Nanobody design review: the Pseudomonas DUF3077 domain-containing protein

Target sequence: MKQPHTSNKTLGTTTFSTRGPSRQPLFRINPDIPIESALEHASSLLACIHELSLDAALGDAGKQSVWAVHHLSDMAKAILEDALSAGAAKNQLS

Starting nanobody, numbered sequentially along the chain: EVQLLESGGGEVQPGGSLRLSCAASGFTLSKYFMSWYRQAPGKQREWVSVILPKGFTVYAESVKGRFTISRDNAKNTLYLQMSSLRAEDTAVYYCVRISLGSDVPSGEAYFYWGQGTLVTVKP

The two are predicted to dock like this:
């Protein structure tokens, strides 16, 4: 039996959205999400960020759209960090 | 076919700078997640940085503020500008193309690895 592909899934160690006096993060990336799905989701978030940024530049959105861009960016970065760190794990099946 | 050729490694003093290059051929670099990984002697490979097709960049915490990933789409070349180098940055650095879908199990990405270039930060 070949080794399982658990190293090809998110680690679940990356946190984001730090809040409060303790500076504890509000969210964590779930472990065991297939890396392809995680990367596709990050790409989707970036597409959303692009549209919201354009709307704000055209004056069609208020200051809440800028905050949305900030939060979505924080989330997208966390997804990429967790998934790509998982991709560094040894996967020497052949 | 798909080829990734790293260069620019060498020896450098602590606090010094180097720029790594990765010449890509057989594909359009700007259409893929492009990444740098590194492996220090006796240690597991670790992720360093990524640049996405639309230019968004993310860095591992250990290199934030010191390393900059970039690309030149006209030359189909990926770069890693390293500054404020430290002994712990000594490693073989790998250029990696990350593709979705392929001959790996569903839901996984396929990683195309370069041969690596050695960076040594001298004491």
């Amino acid at each position: 039996m070949k080794q399982p592909h658990t190293s090809n899934k998110t680690l679940g160690t990356t946190t984001f959205s730090t809040r409060g006096p303790s500076r504890q993060p509000l969210f964590r990336i779930n472990p065991d999400i297939p890396i392809e799905s995680a990367l596709e989701h990050a790409s989707s978030l970036l597409a959303c960020i692009h549209e919201l940024s354009l709307d704000a530049a055209l004056g069609d959105a208020g200051k809440q759209s800028v905050w949305a861009v900030h939060h979505l960016s924080d989330m997208a970065k966390a997804i990429l960090e967790d998934a790509l760190s998982a991709g560094a794990a040894k996967n020497q099946l052949s | 076919e798909v080829q990734l050729l790293e260069s620019g490694g060498g020896e450098v003093q602590p606090g010094g700078s180097l720029r790594l290059s990765c010449a890509a051929s057989g594909f359009t670099l700007s259409k893929y997640f492009m990444s740098w990984y590194r492996q220090a002697p006796g240690k597991q490979r670790e992720w360093v940085s990524v640049i996405l097709p639309k230019g968004f960049t993310v860095y591992a915490e250990s290199v934030k503020g010191r390393f900059t990933i970039s690309r030149d789409n006209a030359k189909n070349t990926l770069y890693l500008q390293m500054s404020s180098l430290r002994a712990e940055d000594t490693a073989v650095y790998y250029c990696v193309r990350i593709s979705l879908g392929s001959d790996v199990p569903s839901g996984e990405a396929y990683f195309y690895w370069g041969q690596g270039t050695l960076v040594t930060v001298k004491p």

All structures and effects on binding were computed predictions, not measurements.

Step 1. The edits p.Val50Ile and p.Phe56His changed two CDR2 residues that rested on the target's helical Leu84 and Leu46, respectively. When they were applied, predicted binding weakened sharply, and the starting design remained the template, the best design so far. The variant could not be placed reliably on the target. Polar histidine may have suited a leucine neighbor poorly, or isoleucine may have crowded a space that valine fitted.

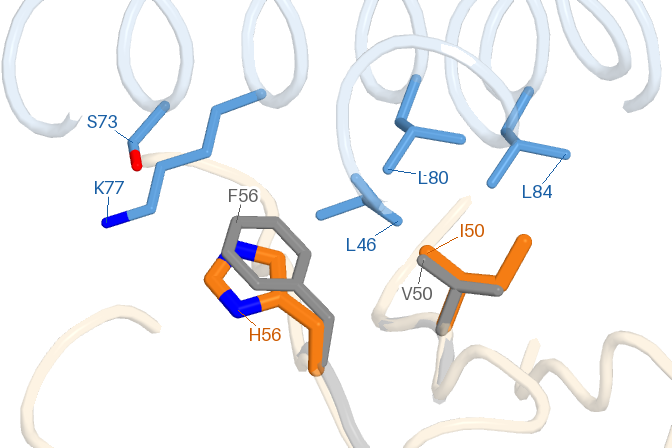
Edits p.Phe56His and p.Val50Ile overlaid on the template's pose, with old side chains gray, new ones orange, and target residues, including Leu46 and Leu84, blue. The close-ups each come from a single predicted structure, whose polar contacts are dashed; some don't hold up in repeat predictions, and the text doesn't count them.

Step 2. Next came p.Phe56Trp, p.Gly107Val and p.Phe111Ser. Phe56 lay against target Leu46, while in CDR3 the Gly107 backbone hydrogen-bonded to target Glu36 and Phe111 covered target Gly87. Set against the template, the variant was far inferior in modelled binding and gave no dependable complex. Branched valine may have distorted the hydrogen-bonding backbone, and serine probably left target Gly87 uncovered, but no edit could be judged alone.

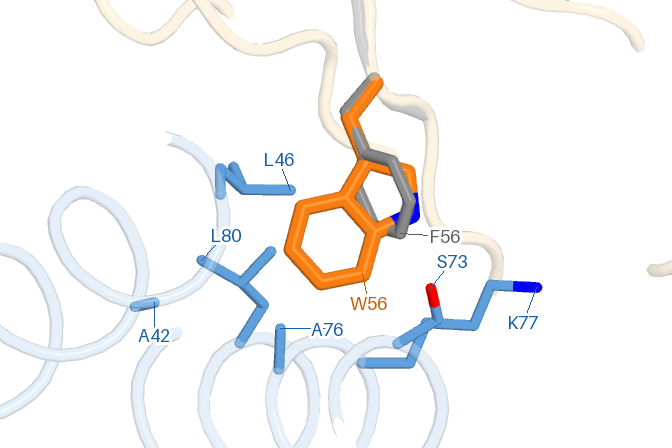
Edit p.Phe56Trp overlaid on the template's pose near target Leu46, Lys77 and Leu80.

Step 3. This step combined p.Leu100Tyr, p.Pro105Arg, p.Gly107Ala and p.Phe111Ser in CDR3. Leu100 touched target Glu36 and Leu39, Pro105 had no lasting partner, and Gly107 and Phe111 met target Glu36 and Gly87. The binder bearing these edits was predicted to underperform the template badly. Its binding geometry was uncertain. The repeated loss of Gly107 and Phe111 suggested that glycine's backbone freedom, the aromatic ring or both mattered.

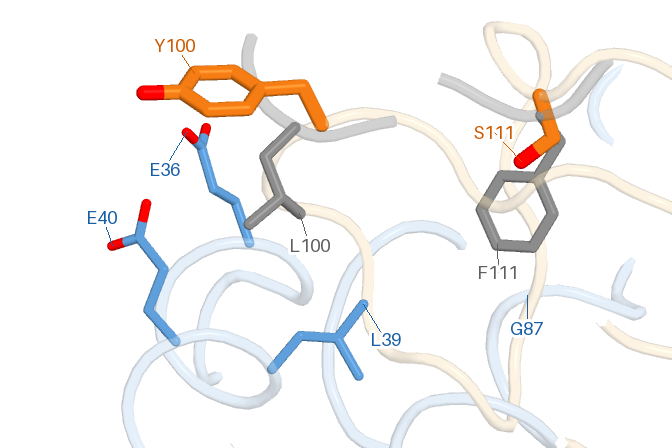
Edits p.Leu100Tyr and p.Phe111Ser overlaid on the template's pose near target Glu36, Leu39 and Gly87.

Step 4. The edits were p.Ile98Phe, p.Pro105Ser and p.Ala109Pro, again in CDR3. Ile98 grazed target Leu39 and Leu84, Ala109 grazed target Ile35 and Glu36, and Pro105 made no regular contact. With these introduced, the computed verdict for binding was severe impairment. No trustworthy pose emerged. Such light contacts hardly explained the loss, so a bulky ring or a backbone-restricting proline may have reshaped the loop.

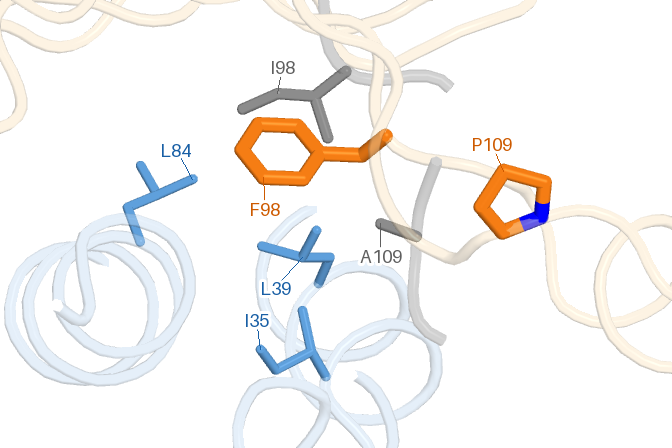
Edits p.Ile98Phe and p.Ala109Pro with target Ile35, Leu39 and Leu84.

Step 5. Here p.Ile98Phe came with p.Pro105Val, p.Gly107Met and p.Glu108Arg. Of the old residues, only Gly107 made a firm contact, its bond to target Glu36; Glu108 brushed target Asn8 and Glu36. When the four were applied, the expected hold on the target became much weaker. New contacts could not be assigned. The loop may again have needed glycine's flexibility at 107 or a smaller residue at 98.

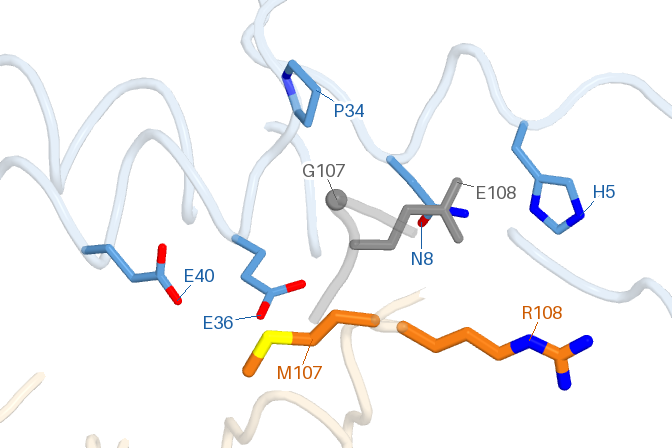
Edits p.Gly107Met and p.Glu108Arg overlaid on the template's pose near target Asn8 and Glu36.

Step 6. The pair p.Val58His and p.Ile98Tyr replaced aliphatic side chains with rings. Val58 in CDR2 sat against target Lys77 and Leu80, and Ile98 just reached target Leu39 and Leu84. Compared with the template, this variant's predicted binding was far poorer, with no credible placement. Both replacements were larger and more polar, plausibly a poor match for this leucine-rich surface.

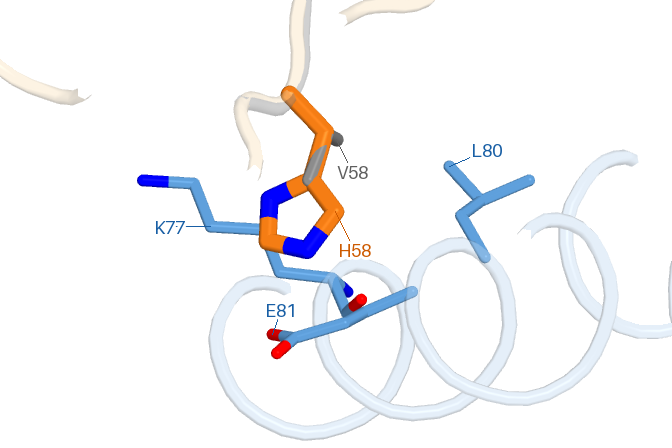
Edit p.Val58His overlaid on the template's pose near target Lys77, Leu80 and Glu81.

Step 7. The edits p.Phe33Ile, p.Phe56Asp and p.Glu108Leu spanned all three CDRs. Phe33 in CDR1 bridged target Leu39 and Leu80, Phe56 met target Leu46, and Glu108 skimmed target Asn8 and Glu36. The binder carrying them fell far behind the template in the predictions, and its position was unresolved. Isoleucine may have lacked the ring's reach, and burying charged aspartate against leucine was probably costly.

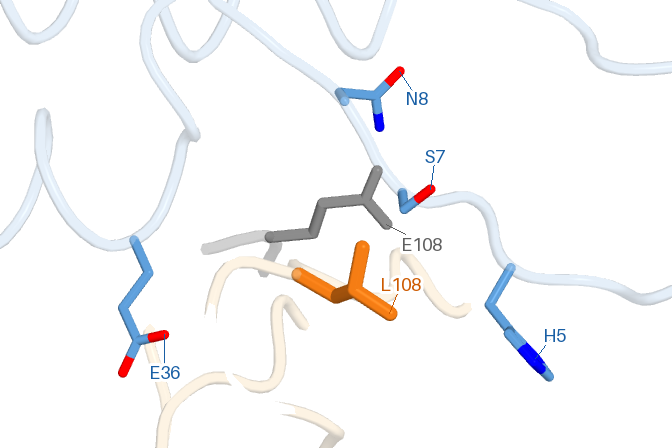
Edit p.Glu108Leu with target His5, Asn8 and Glu36.

Step 8. Three side chains shrank through p.Phe33Leu, p.Leu100Gly and p.Glu108Ser. Phe33 and Leu100 shared target Leu39 as a partner, while Glu108 made only glancing contacts. Once these were introduced, the modelled verdict was a large loss of binding. No reliable complex was obtained. Trimming two neighbors of target Leu39 together probably left it less buried.

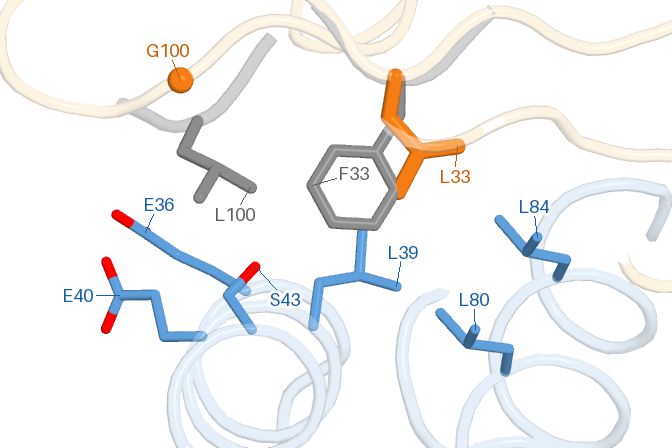
Edits p.Phe33Leu and p.Leu100Gly overlaid on the template's pose near target Glu36, Leu39 and Leu80.

Step 9. This step paired p.Ile98Val with p.Phe111Ala. Ile98 lightly touched target Leu39 and Leu84, and Phe111 lay over target Gly87. When both were applied, predicted binding dropped steeply, leaving no interpretable pose. A helical glycine exposes a flat patch that a ring can cover, so losing Phe111 was a plausible cause, although a contribution from Val98 was not excluded.

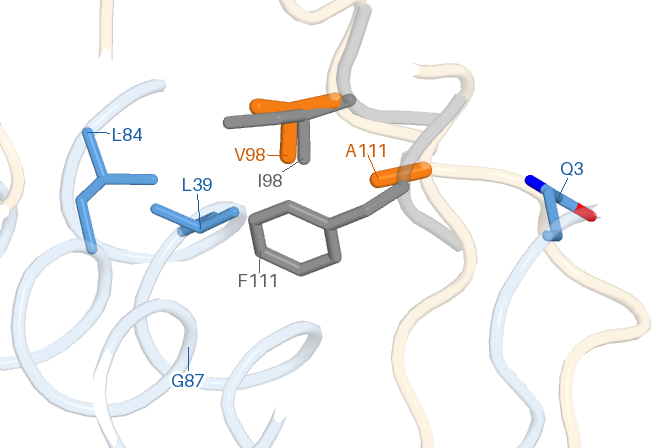
Edits p.Phe111Ala and p.Ile98Val with target Leu39, Leu84 and Gly87.

Step 10. The edits were p.Leu52Lys, p.Ile98Glu and p.Glu108Gln. Leu52 in CDR2 nestled against target Leu46 and Leu80, whereas Ile98 and Glu108 only skimmed the target. Set beside the template, the variant was much inferior in computed binding and could not be positioned with confidence. Two new charges near the target's leucines would probably have had to shed water with little compensation.

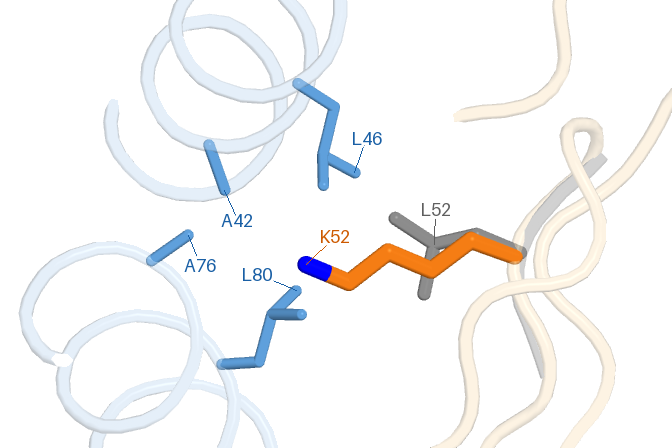
Edit p.Leu52Lys overlaid on the template's pose near target Leu46 and Leu80.

Step 11. Here p.Val58Ala accompanied p.Tyr110Glu. Val58 contacted target Lys77 and Leu80, and Tyr110 in CDR3 had no consistent partner. The binder bearing both was predicted to outperform the template and replaced it. Ala58 kept only target Leu80, while Glu110 brushed target Pro4 and His5. These contacts did not clearly explain the gain; glutamate may simply have suited the edge of the interface better than tyrosine.

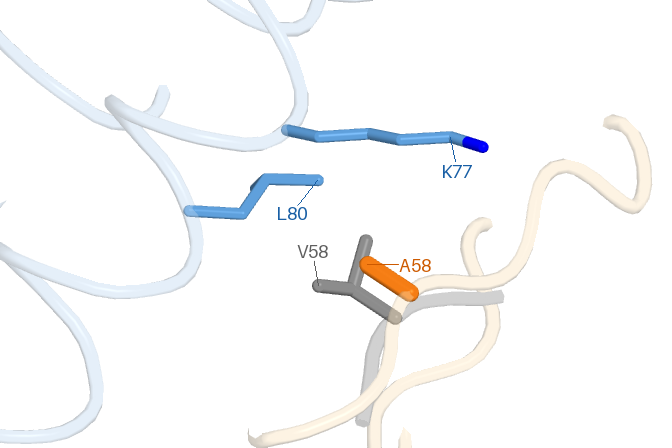
Edit p.Val58Ala with target Lys77 and Leu80.

Step 12. The new template received p.Phe56Trp, p.Ser106Pro and the reversion p.Ala58Val. In it, Phe56 touched target Leu46, Lys77 and Leu80, Ala58 touched target Leu80, and Ser106 in CDR3 held no contact. With these introduced, the predicted verdict for binding was improvement, and all three were carried forward. Trp56 spread across target Leu46, Ala47 and His50, Val58 regained target Lys77, and Pro106 grazed target Glu36. Elsewhere, binder Leu52 exchanged target Leu80 for Ser43, framework Glu61 formed a salt bridge with target Lys77, and binder Glu108 settled against target Asn8. The broader ring may have helped by covering more helix, and proline by steadying CDR3, but their effects were not separated. The result also suggested that the loss in step 2 came from the edits accompanying Trp56.

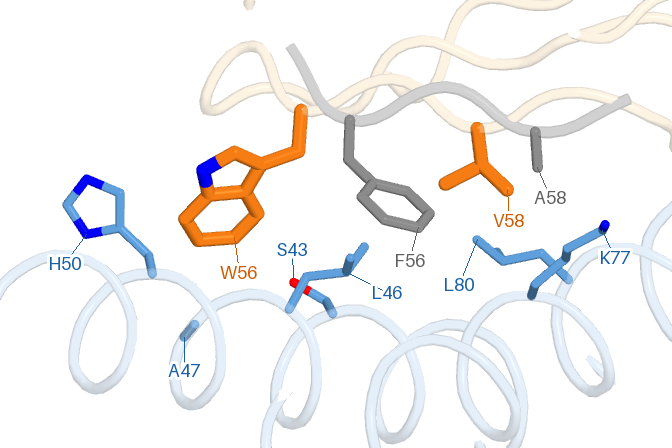
Edits p.Phe56Trp and p.Ala58Val with target Leu46, Ala47, His50, Lys77 and Leu80.

Step 13. This step made p.Leu100Met, p.Ser102Lys, p.Asp103Gly and p.Tyr112Ala in CDR3. Only Leu100 had steady partners, target Glu36 and Leu39. When the edits were applied, modelled binding strengthened, and the variant became the template. Met100 kept the same partners and the other three still had none, so the contacts left the gain unexplained. Flexible methionine may have fitted more closely, or a less negative loop may have suited the acidic target Glu36.

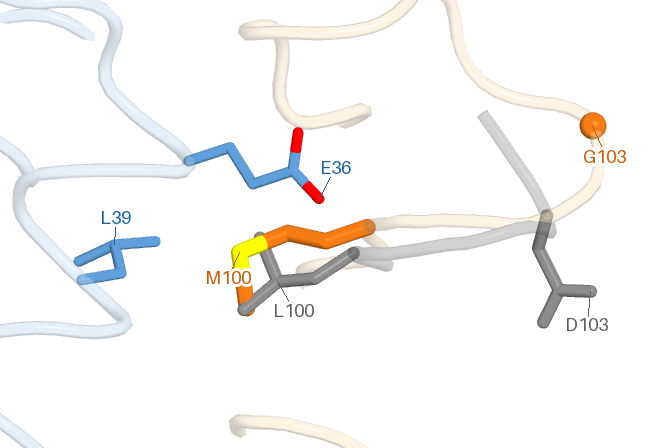
Edits p.Leu100Met and p.Asp103Gly with target Glu36 and Leu39.

Step 14. The edits p.Glu108Ala and p.Phe111Leu followed. Glu108 rested on Asn8 in a target loop, and Phe111 now spanned target Leu84 and Gly87. Weighed against the template, the variant was far inferior in predicted binding and was dropped. Ala108 still met target Asn8, but Leu111 reached only target Gly87. Losing the ring's contact with target Leu84 was the likelier cause, though removing the glutamate may also have mattered.

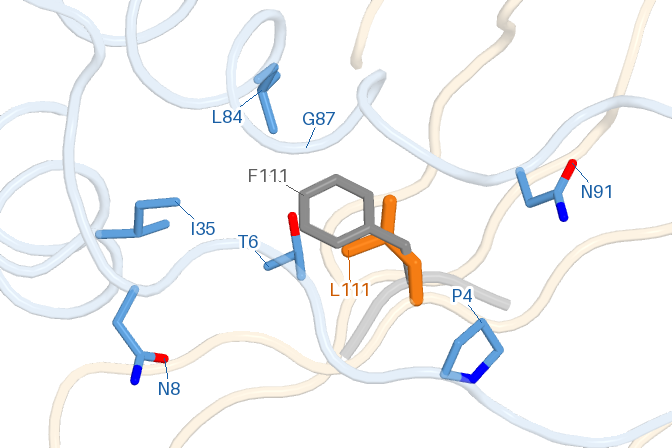
Edit p.Phe111Leu with target Ile35, Leu84, Gly87 and Asn91.

Step 15. This step combined p.Val50Pro, p.Leu52Pro and p.Ala109Ile. Val50 met target Leu84, Leu52 met target Ser43 and Leu46, and Ala109 lightly touched target Asn8, Ile35 and Leu39. The resulting binder greatly underperformed the template in the modelling and had no convincing pose. Proline lacks a backbone amide hydrogen, so two of them may have disrupted the strand that presented these CDR2 side chains.

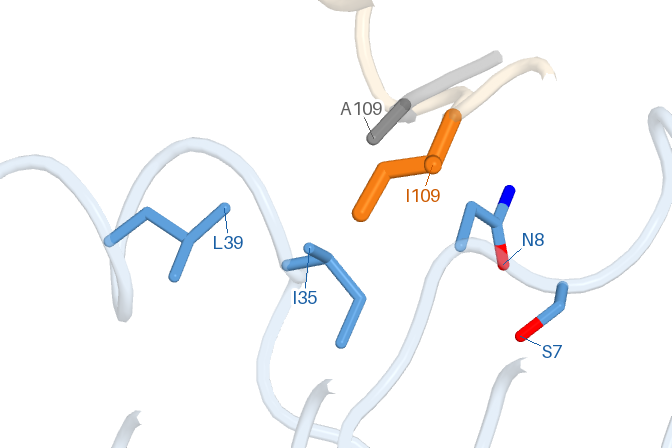
Edit p.Ala109Ile with target Asn8, Ile35 and Leu39.

Step 16. The reversion p.Gly103Asp came with p.Phe111Trp. Gly103 had no stable contact, and Phe111 lay on target Leu84 and Gly87. With both introduced, the computed verdict was heavily impaired binding, and the template stood. Trp111 kept those partners and added target Lys90, but the binder shifted. Its Phe33 and Leu52 gained target Leu80, Leu52 left target Ser43, and Trp56 traded target Ala47 and His50 for Ser73. The larger ring may have levered CDR2 out of position, although the restored charge could have contributed.

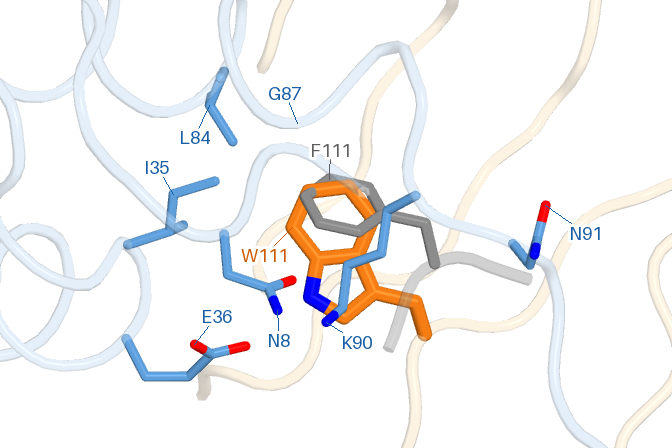
Edit p.Phe111Trp with target Leu84, Gly87 and Lys90.

Step 17. The edits were p.Pro106Lys and p.Phe111Gln. Pro106 just reached target Glu36, and Phe111 covered target Leu84 and Gly87. When they were applied, expected binding weakened greatly, and neither was kept. The model offered no dependable contacts. Polar glutamine was probably a poor substitute for the ring, and losing proline may have loosened CDR3.

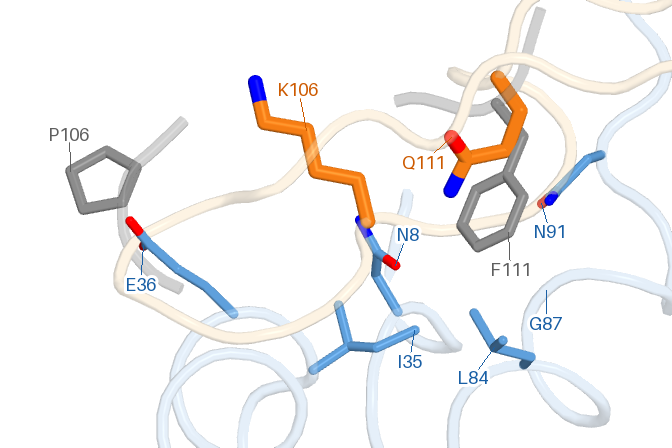
Edits p.Phe111Gln and p.Pro106Lys overlaid on the template's pose near target Glu36, Leu84 and Gly87.

The best design overall came from step 13: EVQLLESGGGEVQPGGSLRLSCAASGFTLSKYFMSWYRQAPGKQREWVSVILPKGWTVYAESVKGRFTISRDNAKNTLYLQMSSLRAEDTAVYYCVRISMGKGVPPGEAEFAWGQGTLVTVKP

It carried p.Phe56Trp, p.Leu100Met, p.Ser102Lys, p.Asp103Gly, p.Ser106Pro, p.Tyr110Glu and p.Tyr112Ala. Its predicted binding was far better than that of the start, with moderate confidence in the interface.

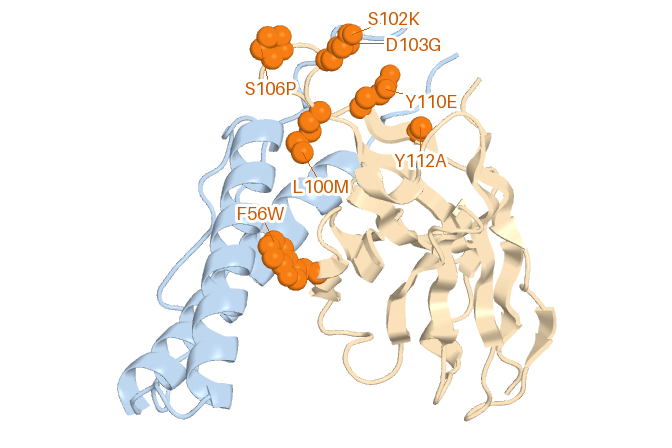
The whole final complex, with the target pale blue, the binder pale orange and side chains that differ from the start as orange spheres.

Overall, the predictions favored hydrophobic cover for the target's helical leucines: binder Phe33 and Met100 on Leu39, binder Leu52 and Trp56 on Leu46, a compact binder Val58 on Leu46 and Leu80, and binder Val50 on Leu84. Unedited framework aromatics extended this surface, with Tyr37 and Trp47 on target Leu84 and Trp113 on target Ala88. The binder's polar anchors were Tyr37 bonding to the backbone of target Leu84, Glu61 pairing with target Lys77, and the Gly107 backbone bonding to target Ile35 and Glu36.

The most consistent predicted preference was for phenylalanine at binder position 111, over target Leu84 and Gly87; every variant with a smaller, larger or polar residue there fared far worse. The predictions also favored keeping binder Gly107 and Ile98, and avoiding charges against the leucines, prolines at 50 and 52, and smaller side chains at 33. Binder positions 102, 103, 106, 110 and 112 offered room for change. Because edits always came in groups, each single-position preference remained an inference.